# Replacements in an antibody Fv directed at a MarR family regulator

The target was a MarR family transcriptional regulator from Mycobacteriales: MADSDGQGHLSIDRVYDARRGEGAEGVPDGAATFLVDRLWPRGVKKTDLRLTGWPRELTPSTTLRRQLHDGTLTWEQFGDAYRAELDGRHSAGELDDILTLLRQTLSERDVVLLFAGRDTVHTHARVLEDWLDGVL

The starting Fv, numbered sequentially along each chain, was: VH: EVQLVESGGGLVQPGGSLRLSCAASGFDFNLYKMSWVRQAPGKGPEWVANIKAQSGLTHYVDSVKGRFTISRDNAKNSLYLQMNSLRAEDTAVYYCARTDYVVGSEAYWGQGTLVTVSS VL: DIQMTQSPSSLSASVGDRVTVTCRASEFVEQDLNWYQQKPGKAPKVLIYAASNLQSGVPSRFSGSGSGTDFTLTISSLQPEDFATYYCQQYWKYPITFGQGTKLEIK

Backbone model:
Amino acid sequence: MADSDGQGHLSIDRVYDARRGEGAEGVPDGAATFLVDRLWPRGVKKTDLRLTGWPRELTPSTTLRRQLHDGTLTWEQFGDAYRAELDGRHSAGELDDILTLLRQTLSERDVVLLFAGRDTVHTHARVLEDWLDGVL
Amino acid sequence: EVQLVESGGGLVQPGGSLRLSCAASGFDFNLYKMSWVRQAPGKGPEWVANIKAQSGLTHYVDSVKGRFTISRDNAKNSLYLQMNSLRAEDTAVYYCARTDYVVGSEAYWGQGTLVTVSS
Amino acid sequence: DIQMTQSPSSLSASVGDRVTVTCRASEFVEQDLNWYQQKPGKAPKVLIYAASNLQSGVPSRFSGSGSGTDFTLTISSLQPEDFATYYCQQYWKYPITFGQGTKLEIK
């Protein structure tokens, strides 16, 4: 549903919560879904998600994911580094096509960014959502 | 449905030039990165170049840098490959290809146009 | 450049056989690997993307696995229409590269 500017709403949801029940507890029928994990979620069938896109270029680099996993970076350090990766890709023109797709999609419907991680507070999807709010 | 139709192939002498075209239909051309992929007789495919939809940012395989120029005209739903200083090893079928936001690389291909570089 | 090495280069099999083709990348590509099928006189067609995801319309007898450098395409019960050449492709870094192919022939 478009907001007061005719623009849909950008949100995040955990992929396992979104696929739990198609309908009332799943992704709303009007929304476009984008997977924002680098790797395909374990145990999820393609038919469960009906993705509009899987933009690997919006995900944290493999290096950053390993550094967060092995404790080399704190969450706050990871968030700063991930924003820096996004800024660098954006300034290099690497994200122009996916940002255009997201803007066009938001002009018509809600967009949900899907992630697999168990921690719904410390998730790269929130960092990405905030970053996208600033550039879309 | 996605349709990609290549044209402009033919026989050309070494050192010559040729311009390939690809007419696209069935999708919003303005949203998709496009590629040229070639395949020499009896060989596997070789990715040649791509071009982003909005910025026009390009990448090339090293063997064609400085000789080939990929371009697009979004108003005409068309992709081009200008090939200069052609060599015998450029002989191949040249495919126009579109990327996909889920597949992540070339998902839709035309049927190709044959380029033969020989004396 | 990342070299993609396929094995075997050719293979003879009968309808109903289980067929396995391998692809090795010279550098880490995580799961940025697609499998393509090509029949004579036709363009390649994507079968598997991101190492293991079946493209829409591809029969479930095709499957892909692997991560990092070693990848496998499996056909669980070969059908007459599966006789073709198969290519792996990495898109981890530029230049994008394909394997040399595995030709699957009727026995």
């Amino acid at each position: 549903m478009a907001d007061s500017d005719g623009q849909g709403h950008l949100s995040i949801d955990r992929v396992y919560d979104a696929r739990r029940g198609e309908g009332a507890e799943g992704v709303p029928d009007g929304a476009a879904t984008f997977l924002v994990d680098r790797l395909w979620p374990r145990g999820v069938k393609k038919t469960d998600l009906r993705l509009t896109g899987w933009p690997r270029e919006l995900t944290p680099s493999t290096t950053l994911r390993r550094q967060l996993h092995d404790g080399t970076l704190t969450w706050e350090q990871f968030g700063d580094a991930y924003r820096a990766e996004l800024d660098g890709r954006h300034s290099a023109g690497e994200l122009d096509d996916i940002l255009t797709l997201l803007r066009q999609t938001l002009s018509e419907r809600d967009v949900v960014l899907l992630f697999a991680g168990r921690d719904t507070v410390h998730t790269h999807a929130r960092v990405l959502e905030d970053w996208l709010d600033g550039v879309l | 449905e996605v349709q990609l139709v290549e044209s402009g192939g033919g026989l050309v002498q070494p050192g010559g030039s040729l311009r390939l075209s690809c007419a696209a239909s069935g999708f919003d051309f303005n949203l998709y990165k496009m590629s040229w992929v070639r395949q020499a007789p009896g060989k596997g495919p070789e990715w040649v170049a791509n071009i982003k939809a909005q910025s026009g940012l390009t990448h090339y395989v090293d063997s064609v840098k400085g000789r080939f120029t990929i371009s697009r005209d979004n108003a005409k739903n068309s992709l081009y490959l200008q090939m200069n200083s052609l060599r015998a090893e450029d002989t191949a079928v040249y495919y126009c290809a579109r990327t996909d936001y889920v597949v992540g690389s070339e998902a839709y291909w035309g049927q190709g146009t044959l380029v033969t570089v020989s004396s | 450049d990342i070299q993609m090495t396929q094995s075997p280069s050719s293979l003879s099999a009968s309808v109903g056989d289980r067929v396995t083709v391998t692809c090795r990348a010279s550098e880490f590509v995580e799961q940025d690997l697609n499998w393509y099928q090509q029949k004579p006189g036709k363009a390649p067609k994507v079968l598997i993307y991101a190492a293991s995801n079946l493209q829409s319309g591809v029969p479930s007898r095709f499957s892909g696995s692997g991560s990092g450098t070693d990848f496998t395409l499996t056909i669980s019960s070969l059908q007459p229409e599966d006789f073709a050449t198969y290519y792996c492709q990495q898109y981890w870094k530029y230049p994008i590269t394909f394997g040399q192919g595995t030709k699957l022939e009727i026995k």

All structures, and all judgments of whether binding rose, fell or held, came from computation rather than measurement.

## Heavy-chain Q54N/Y101F and light-chain N53F

Heavy-chain Q54 lay against target D96 and T100 and hydrogen-bonded to D97 through its backbone. Heavy-chain Y101 paired backbones with target W54 and rested on I98 and L101, while light-chain N53 touched target W40. The mutant was computed to be strongly unfavorable relative to the starting design, which remained the reference. It had no reliable pose, and no replacement could be singled out.

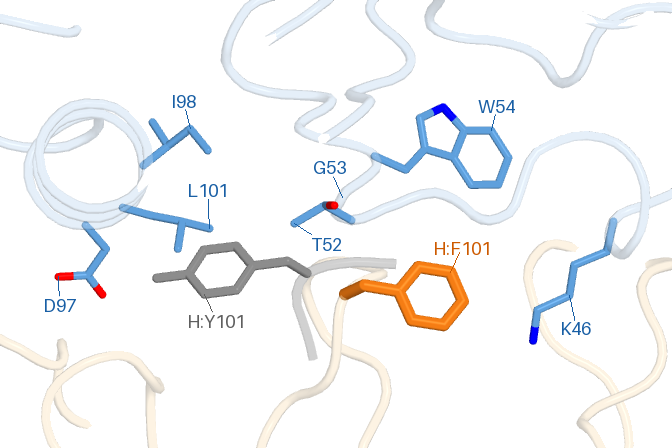
Heavy-chain Y101F near target W54, I98 and L101, with the old side chain in gray, the new in orange and target residues in blue. Throughout, dashed lines are the polar contacts of just the one model drawn; a bond that most other predictions lack is treated as absent in the text.

## Light-chain E30D

E30, in CDR-L1, formed salt bridges with target R38 and R65, hydrogen-bonded to T62 and touched L39. The mutant came out far behind in the prediction and could not be placed with confidence. Aspartate keeps the charge but is one methylene shorter, so reach to the arginines probably mattered.

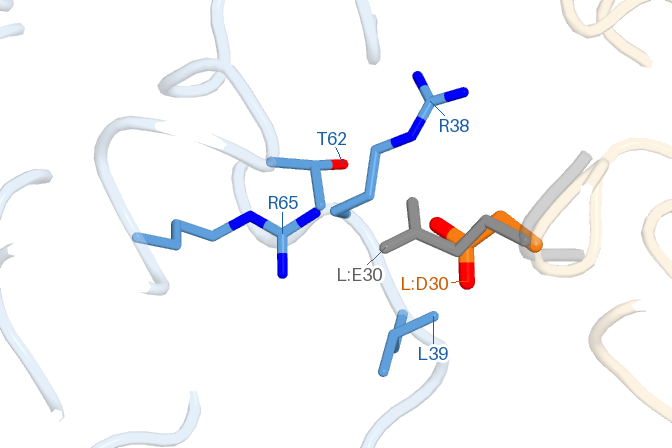
Light-chain E30D with target R38, L39, T62 and R65.

## Light-chain Q31W

Q31 rested against target L39. With tryptophan there, the modelled interface deteriorated sharply, leaving no dependable pose. The bulky indole may have crowded the target loop that the neighboring light-chain E30 and D32 engaged.

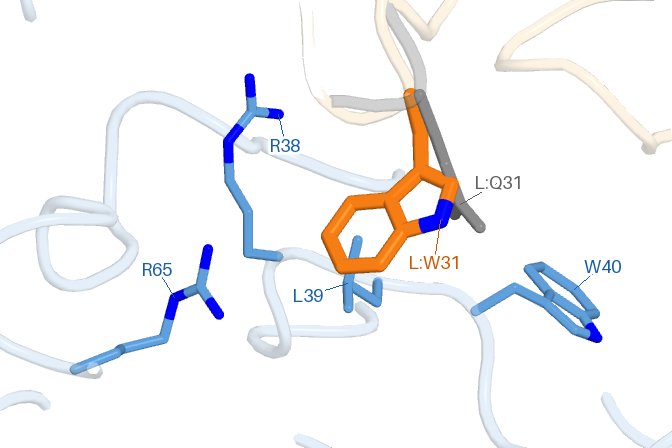
Light-chain Q31W, overlaid on the reference pose, with target R38, L39, W40 and R65.

## Heavy-chain A53L/S55H and light-chain E30S

In CDR-H2, the A53 backbone hydrogen-bonded to target D97, and S55 grazed G93 and D96. Light-chain E30 bridged target R38 and R65. This mutant was greatly inferior by the score, and its placement was uncertain. Losing the glutamate was a plausible cause, given E30D, although the larger heavy-chain residues could also have contributed.

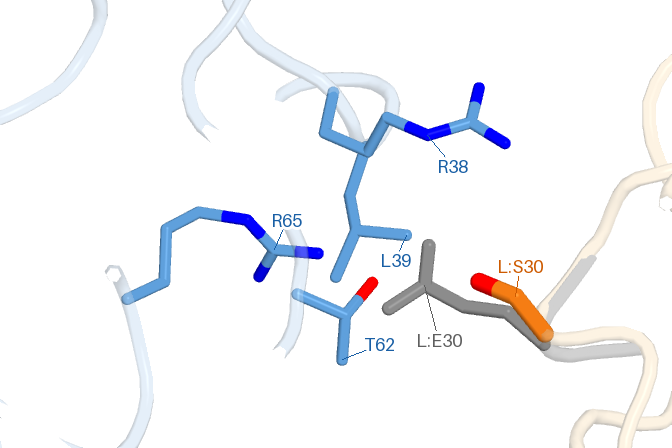
Light-chain E30S, overlaid on the reference pose, with target R38, L39, T62 and R65.

## Light-chain Y49D

The framework residue Y49 lay against target K46 and W54. Its replacement was computed to be highly unfavorable, and no credible pose emerged. Although aspartate might pair with lysine, it presumably could not substitute for a broad ring covering the tryptophan and the lysine's aliphatic stem.

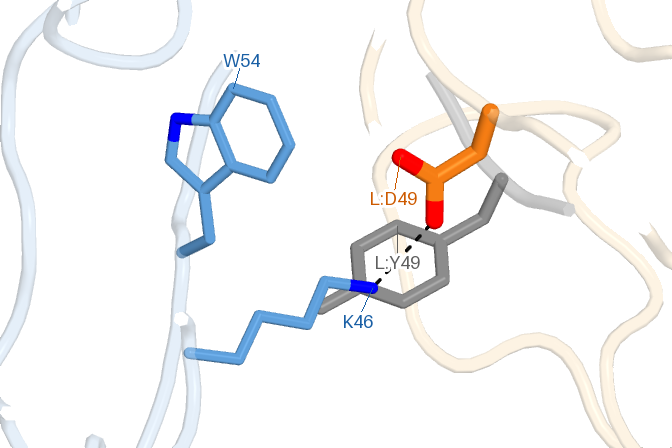
Light-chain Y49D with target K46 and W54.

## Light-chain Q55M

Q55, in CDR-L2, only brushed target K46. The mutant came out ahead in the prediction and became the reference. Methionine made no persistent contact with the target, so the contacts did not explain the gain.

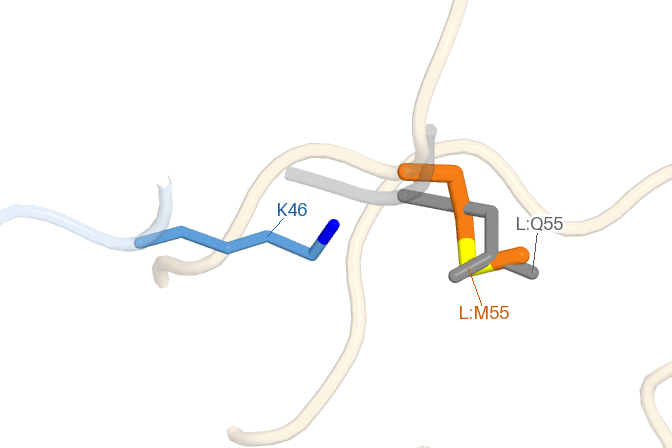
Light-chain Q55M with target K46.

## Heavy-chain V102Q

V102, in CDR-H3, sat against target L51 and G53, with a backbone hydrogen bond to R56. The modelled interface deteriorated severely, and the pose became unreliable. A longer, polar side chain probably fitted poorly on a surface suited to compact, nonpolar valine.

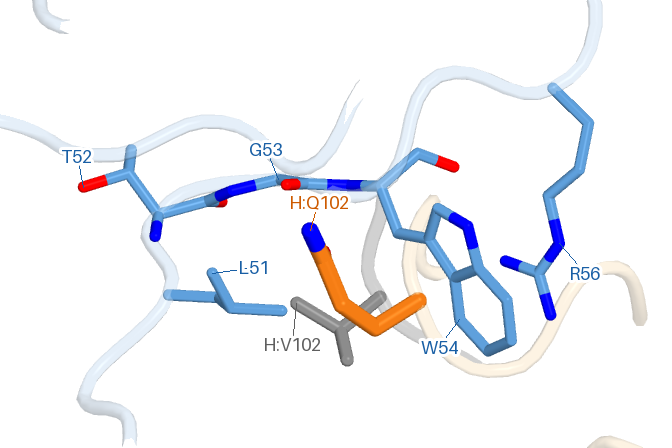
Heavy-chain V102Q, overlaid on the reference pose, with target L51, G53 and R56.

## Heavy-chain S55D and light-chain D32S/L54F

Heavy-chain S55 lightly touched target G93, D96 and D97. Light-chain D32 formed a salt bridge with target R38, and light-chain L54 skimmed K46. The mutant was inferior by the score.

Heavy-chain D55 now lay near the like-charged target D96, and heavy-chain K52 left target E94 to bond with the G93 backbone. In the light chain, S32 had no lasting target contact, while F54 met target T47. Repulsion and the lost salt bridge may together have outweighed that new packing.

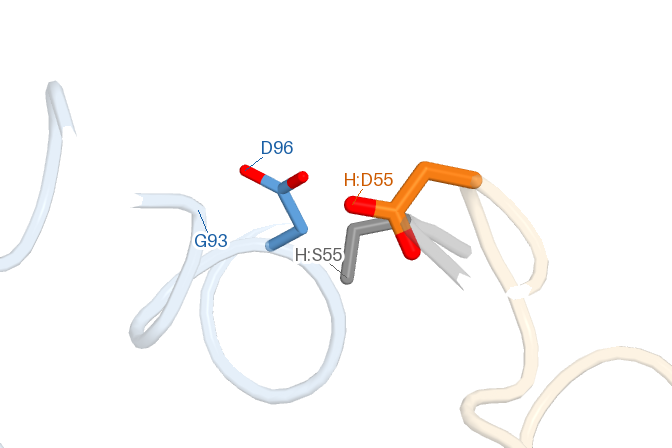
Heavy-chain S55D with target G93 and D96.

## Heavy-chain Y101N and light-chain L54A/Y91M

Heavy-chain Y101 paired with the target W54 backbone and covered I98 and L101. Light-chain L54 grazed target K46, and light-chain Y91 hydrogen-bonded to target R56. The combination fell far behind in the prediction, with no trustworthy pose. Removing the ring from the nonpolar I98 and L101 surface was a likely, though not isolated, cause.

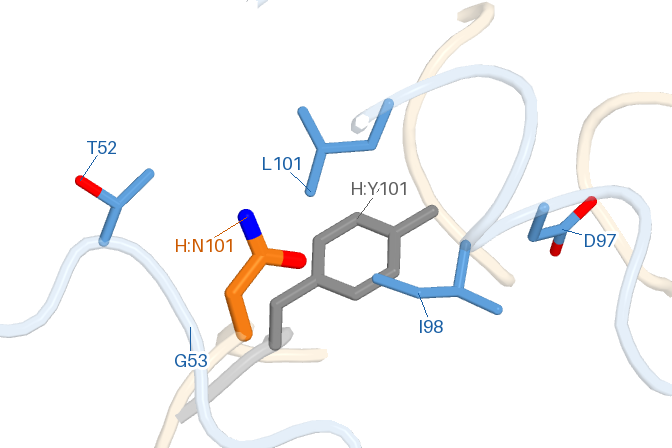
Heavy-chain Y101N with target D97, I98 and L101.

## Heavy-chain L31F

L31, in CDR-H1, contacted L101 and Q104 on a target helix. Phenylalanine was computed to be markedly unfavorable. It kept Q104 but touched T100 instead of L101. The rigid ring may have fitted the helix less well, although so modest a rearrangement hardly explained the size of the loss.

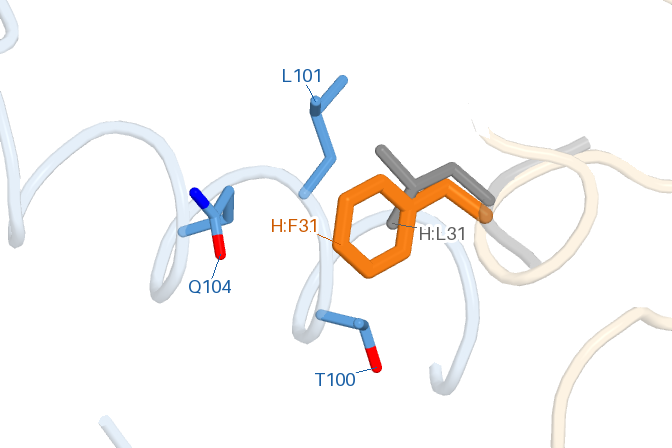
Heavy-chain L31F with target T100, L101 and Q104.

## Light-chain N53L

N53 lay against target W40. The modelled interface improved, and the mutant became the reference, retaining light-chain Q55M. Leucine reached both target W40 and W54, although light-chain Y91 lost its hydrogen bond to target R56. A nonpolar side chain probably suited the two indoles better than an amide did.

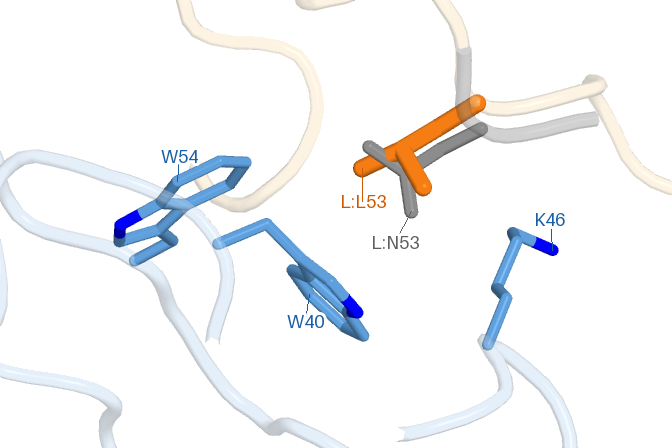
Light-chain N53L with target W40, K46 and W54.

## Heavy-chain V102A/V103L and light-chain L53S

Heavy-chain V102 touched target L51 and G53 and bonded to R56 through its backbone, while heavy-chain V103 had only marginal contact with R56. Light-chain L53 spanned target W40 and W54. By the score, the mutant was far inferior, and its pose was unresolved. Shrinking two nonpolar contact residues may have stripped away packing, but the individual effects could not be separated.

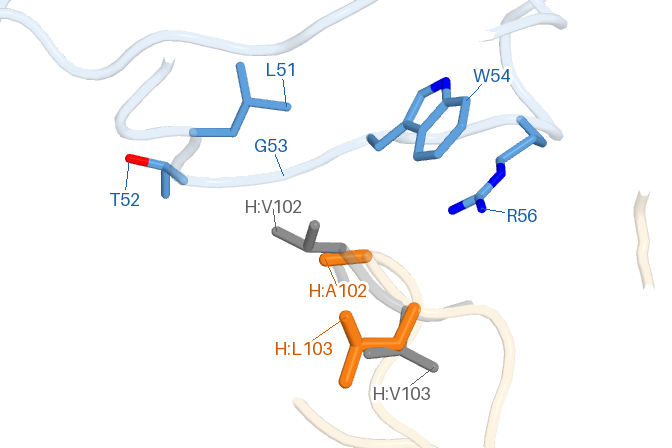
Heavy-chain V102A/V103L, overlaid on the reference pose, with target L51, G53 and R56.

## Heavy-chain K52R/V102L and light-chain D32Y

Heavy-chain K52 touched target E94 and D97 and hydrogen-bonded to the E94 backbone. Heavy-chain V102 engaged target L51, G53 and R56, and light-chain D32 paired with target R38. The mutant came out far behind in the prediction.

The pose shifted. Heavy-chain R52 retained only target E94, and heavy-chain L102 only L51. Light-chain Y32 lay against target R38 and R56, trading the salt bridge for a hydrogen bond to the R38 backbone. Target W54 lost its backbone pairing with heavy-chain Y101 and its packing with light-chain Y49 and L53. The larger side chains together may have levered the Fv off this tryptophan.

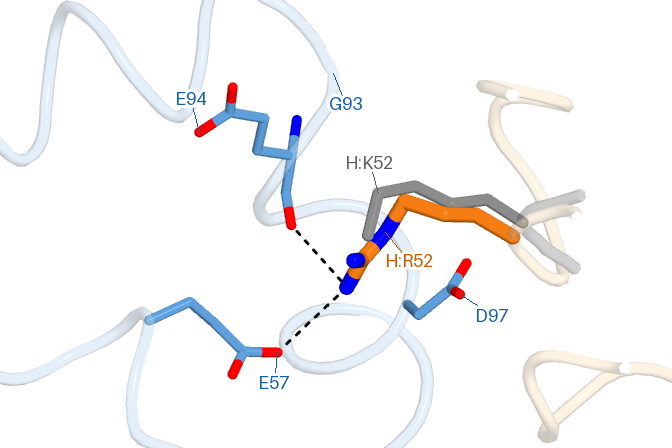
Heavy-chain K52R with target G93, E94 and D97.

## Heavy-chain D28K/K52G and light-chain S52G

Heavy-chain D28 brushed target Q104, and heavy-chain K52 engaged target E94 and D97. Light-chain S52 had no stable target contact. The combination was computed to be favorable, and all three replacements passed into the reference.

Heavy-chain K28 formed a salt bridge with target E108. Heavy-chain G52 merely grazed target D97, and light-chain G52 stayed clear. The new charge pair offered a plausible explanation, though it was not tested alone, and the contacts of heavy-chain K52 appeared dispensable in this setting.

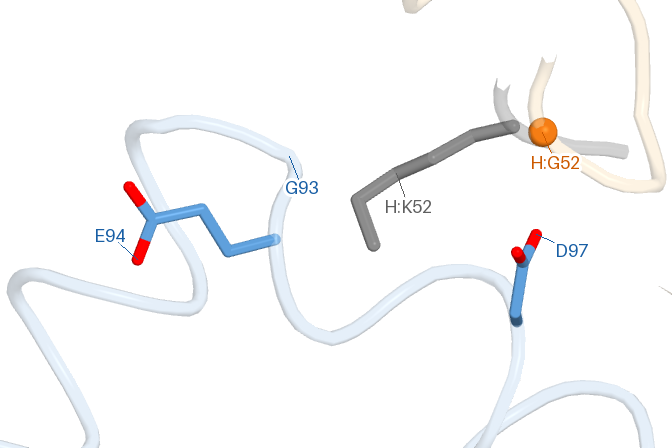
Heavy-chain K52G with target G93, E94 and D97.

## Heavy-chain Y101G and light-chain A50K/L53Y

All three original residues met target W54. Heavy-chain Y101 also covered target I98 and L101, light-chain L53 also touched W40, and light-chain A50 touched W54 alone. The modelled interface deteriorated drastically, and no convincing pose remained. Glycine removed the ring and probably loosened CDR-H3, while the larger light-chain residues may have crowded the tryptophans.

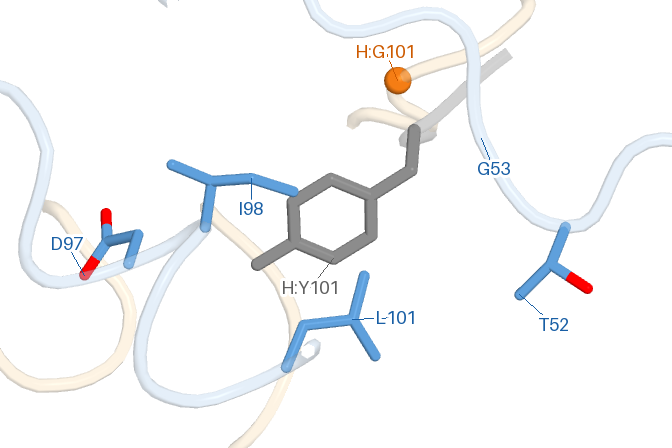
Heavy-chain Y101G with target D97, I98 and L101.

## Heavy-chain A53S/Q54K/T99Y

The A53 backbone hydrogen-bonded to target D97, Q54 rested on target T100, and T99 made no consistent target contact. The mutant was superior by the score and became the reference.

S53 kept the backbone bond and added a side-chain hydrogen bond to target D97. K54 still lay on target T100, and Y99 just reached target E57. Heavy-chain K33 and Y101 also settled against D97, with Y101 bonding to its backbone. Fuller engagement of this aspartate probably helped, but no single replacement could be credited.

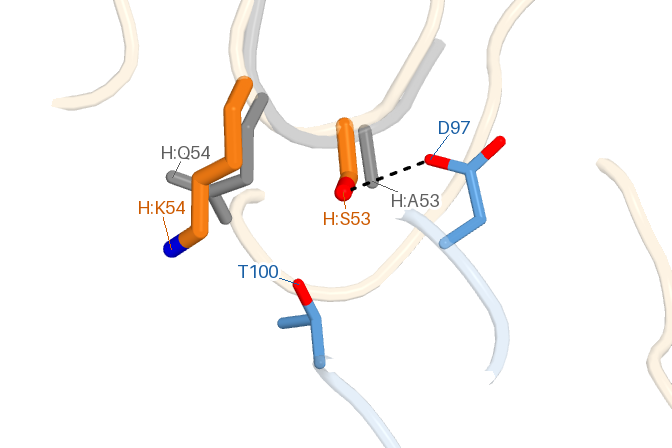
Heavy-chain A53S/Q54K with target D97 and T100.

## The final design

The best design overall carried heavy-chain D28K/K52G/A53S/Q54K/T99Y and light-chain S52G/N53L/Q55M. It came out far ahead of the starting Fv in the prediction, with a confidently modelled interface.

Its sequence was: VH: EVQLVESGGGLVQPGGSLRLSCAASGFKFNLYKMSWVRQAPGKGPEWVANIGSKSGLTHYVDSVKGRFTISRDNAKNSLYLQMNSLRAEDTAVYYCARYDYVVGSEAYWGQGTLVTVSS VL: DIQMTQSPSSLSASVGDRVTVTCRASEFVEQDLNWYQQKPGKAPKVLIYAAGLLMSGVPSRFSGSGSGTDFTLTISSLQPEDFATYYCQQYWKYPITFGQGTKLEIK

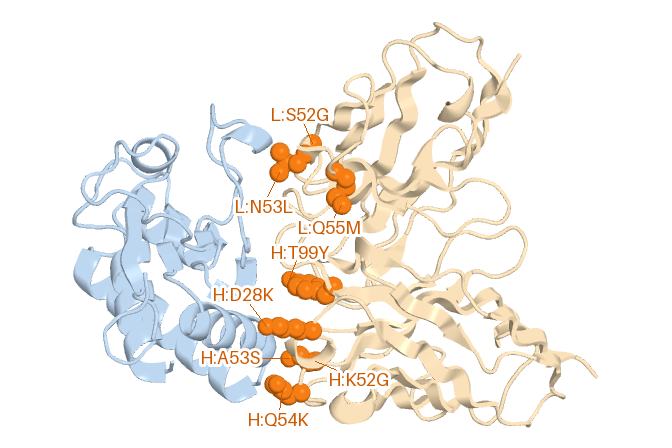
The final complex, with the target in pale blue, the binder in pale orange and side chains differing from the start as orange spheres.

## What the predictions favored

The predictions favored nonpolar cover for target W40 and W54, supplied by tyrosine at light-chain 49, alanine at 50 and leucine at 53. In CDR-H3, they favored compact valine at 102, against target L51 and G53, and retention of Y101, which paired with the W54 backbone and covered I98 and L101. Every mutant altering Y101 fared much worse, though each carried other replacements.

Around this center, the predictions favored complementary charge. Target R38 and R65 called for full-length glutamate at light-chain 30, supported at R38 by aspartate at 32. On the acidic helix, lysine at heavy-chain 28 met E108 and serine at heavy-chain 53 bonded to D97, each as part of a favorable combination. Methionine at light-chain 55 helped for reasons the contacts did not reveal.

The predictions argued against large aromatic residues at position 31 of either chain, shortening light-chain E30, aspartate in place of light-chain Y49, and glutamine at heavy-chain 102. More tentatively, they disfavored an acid beside target D96 and any added bulk that displaced the binder from W54.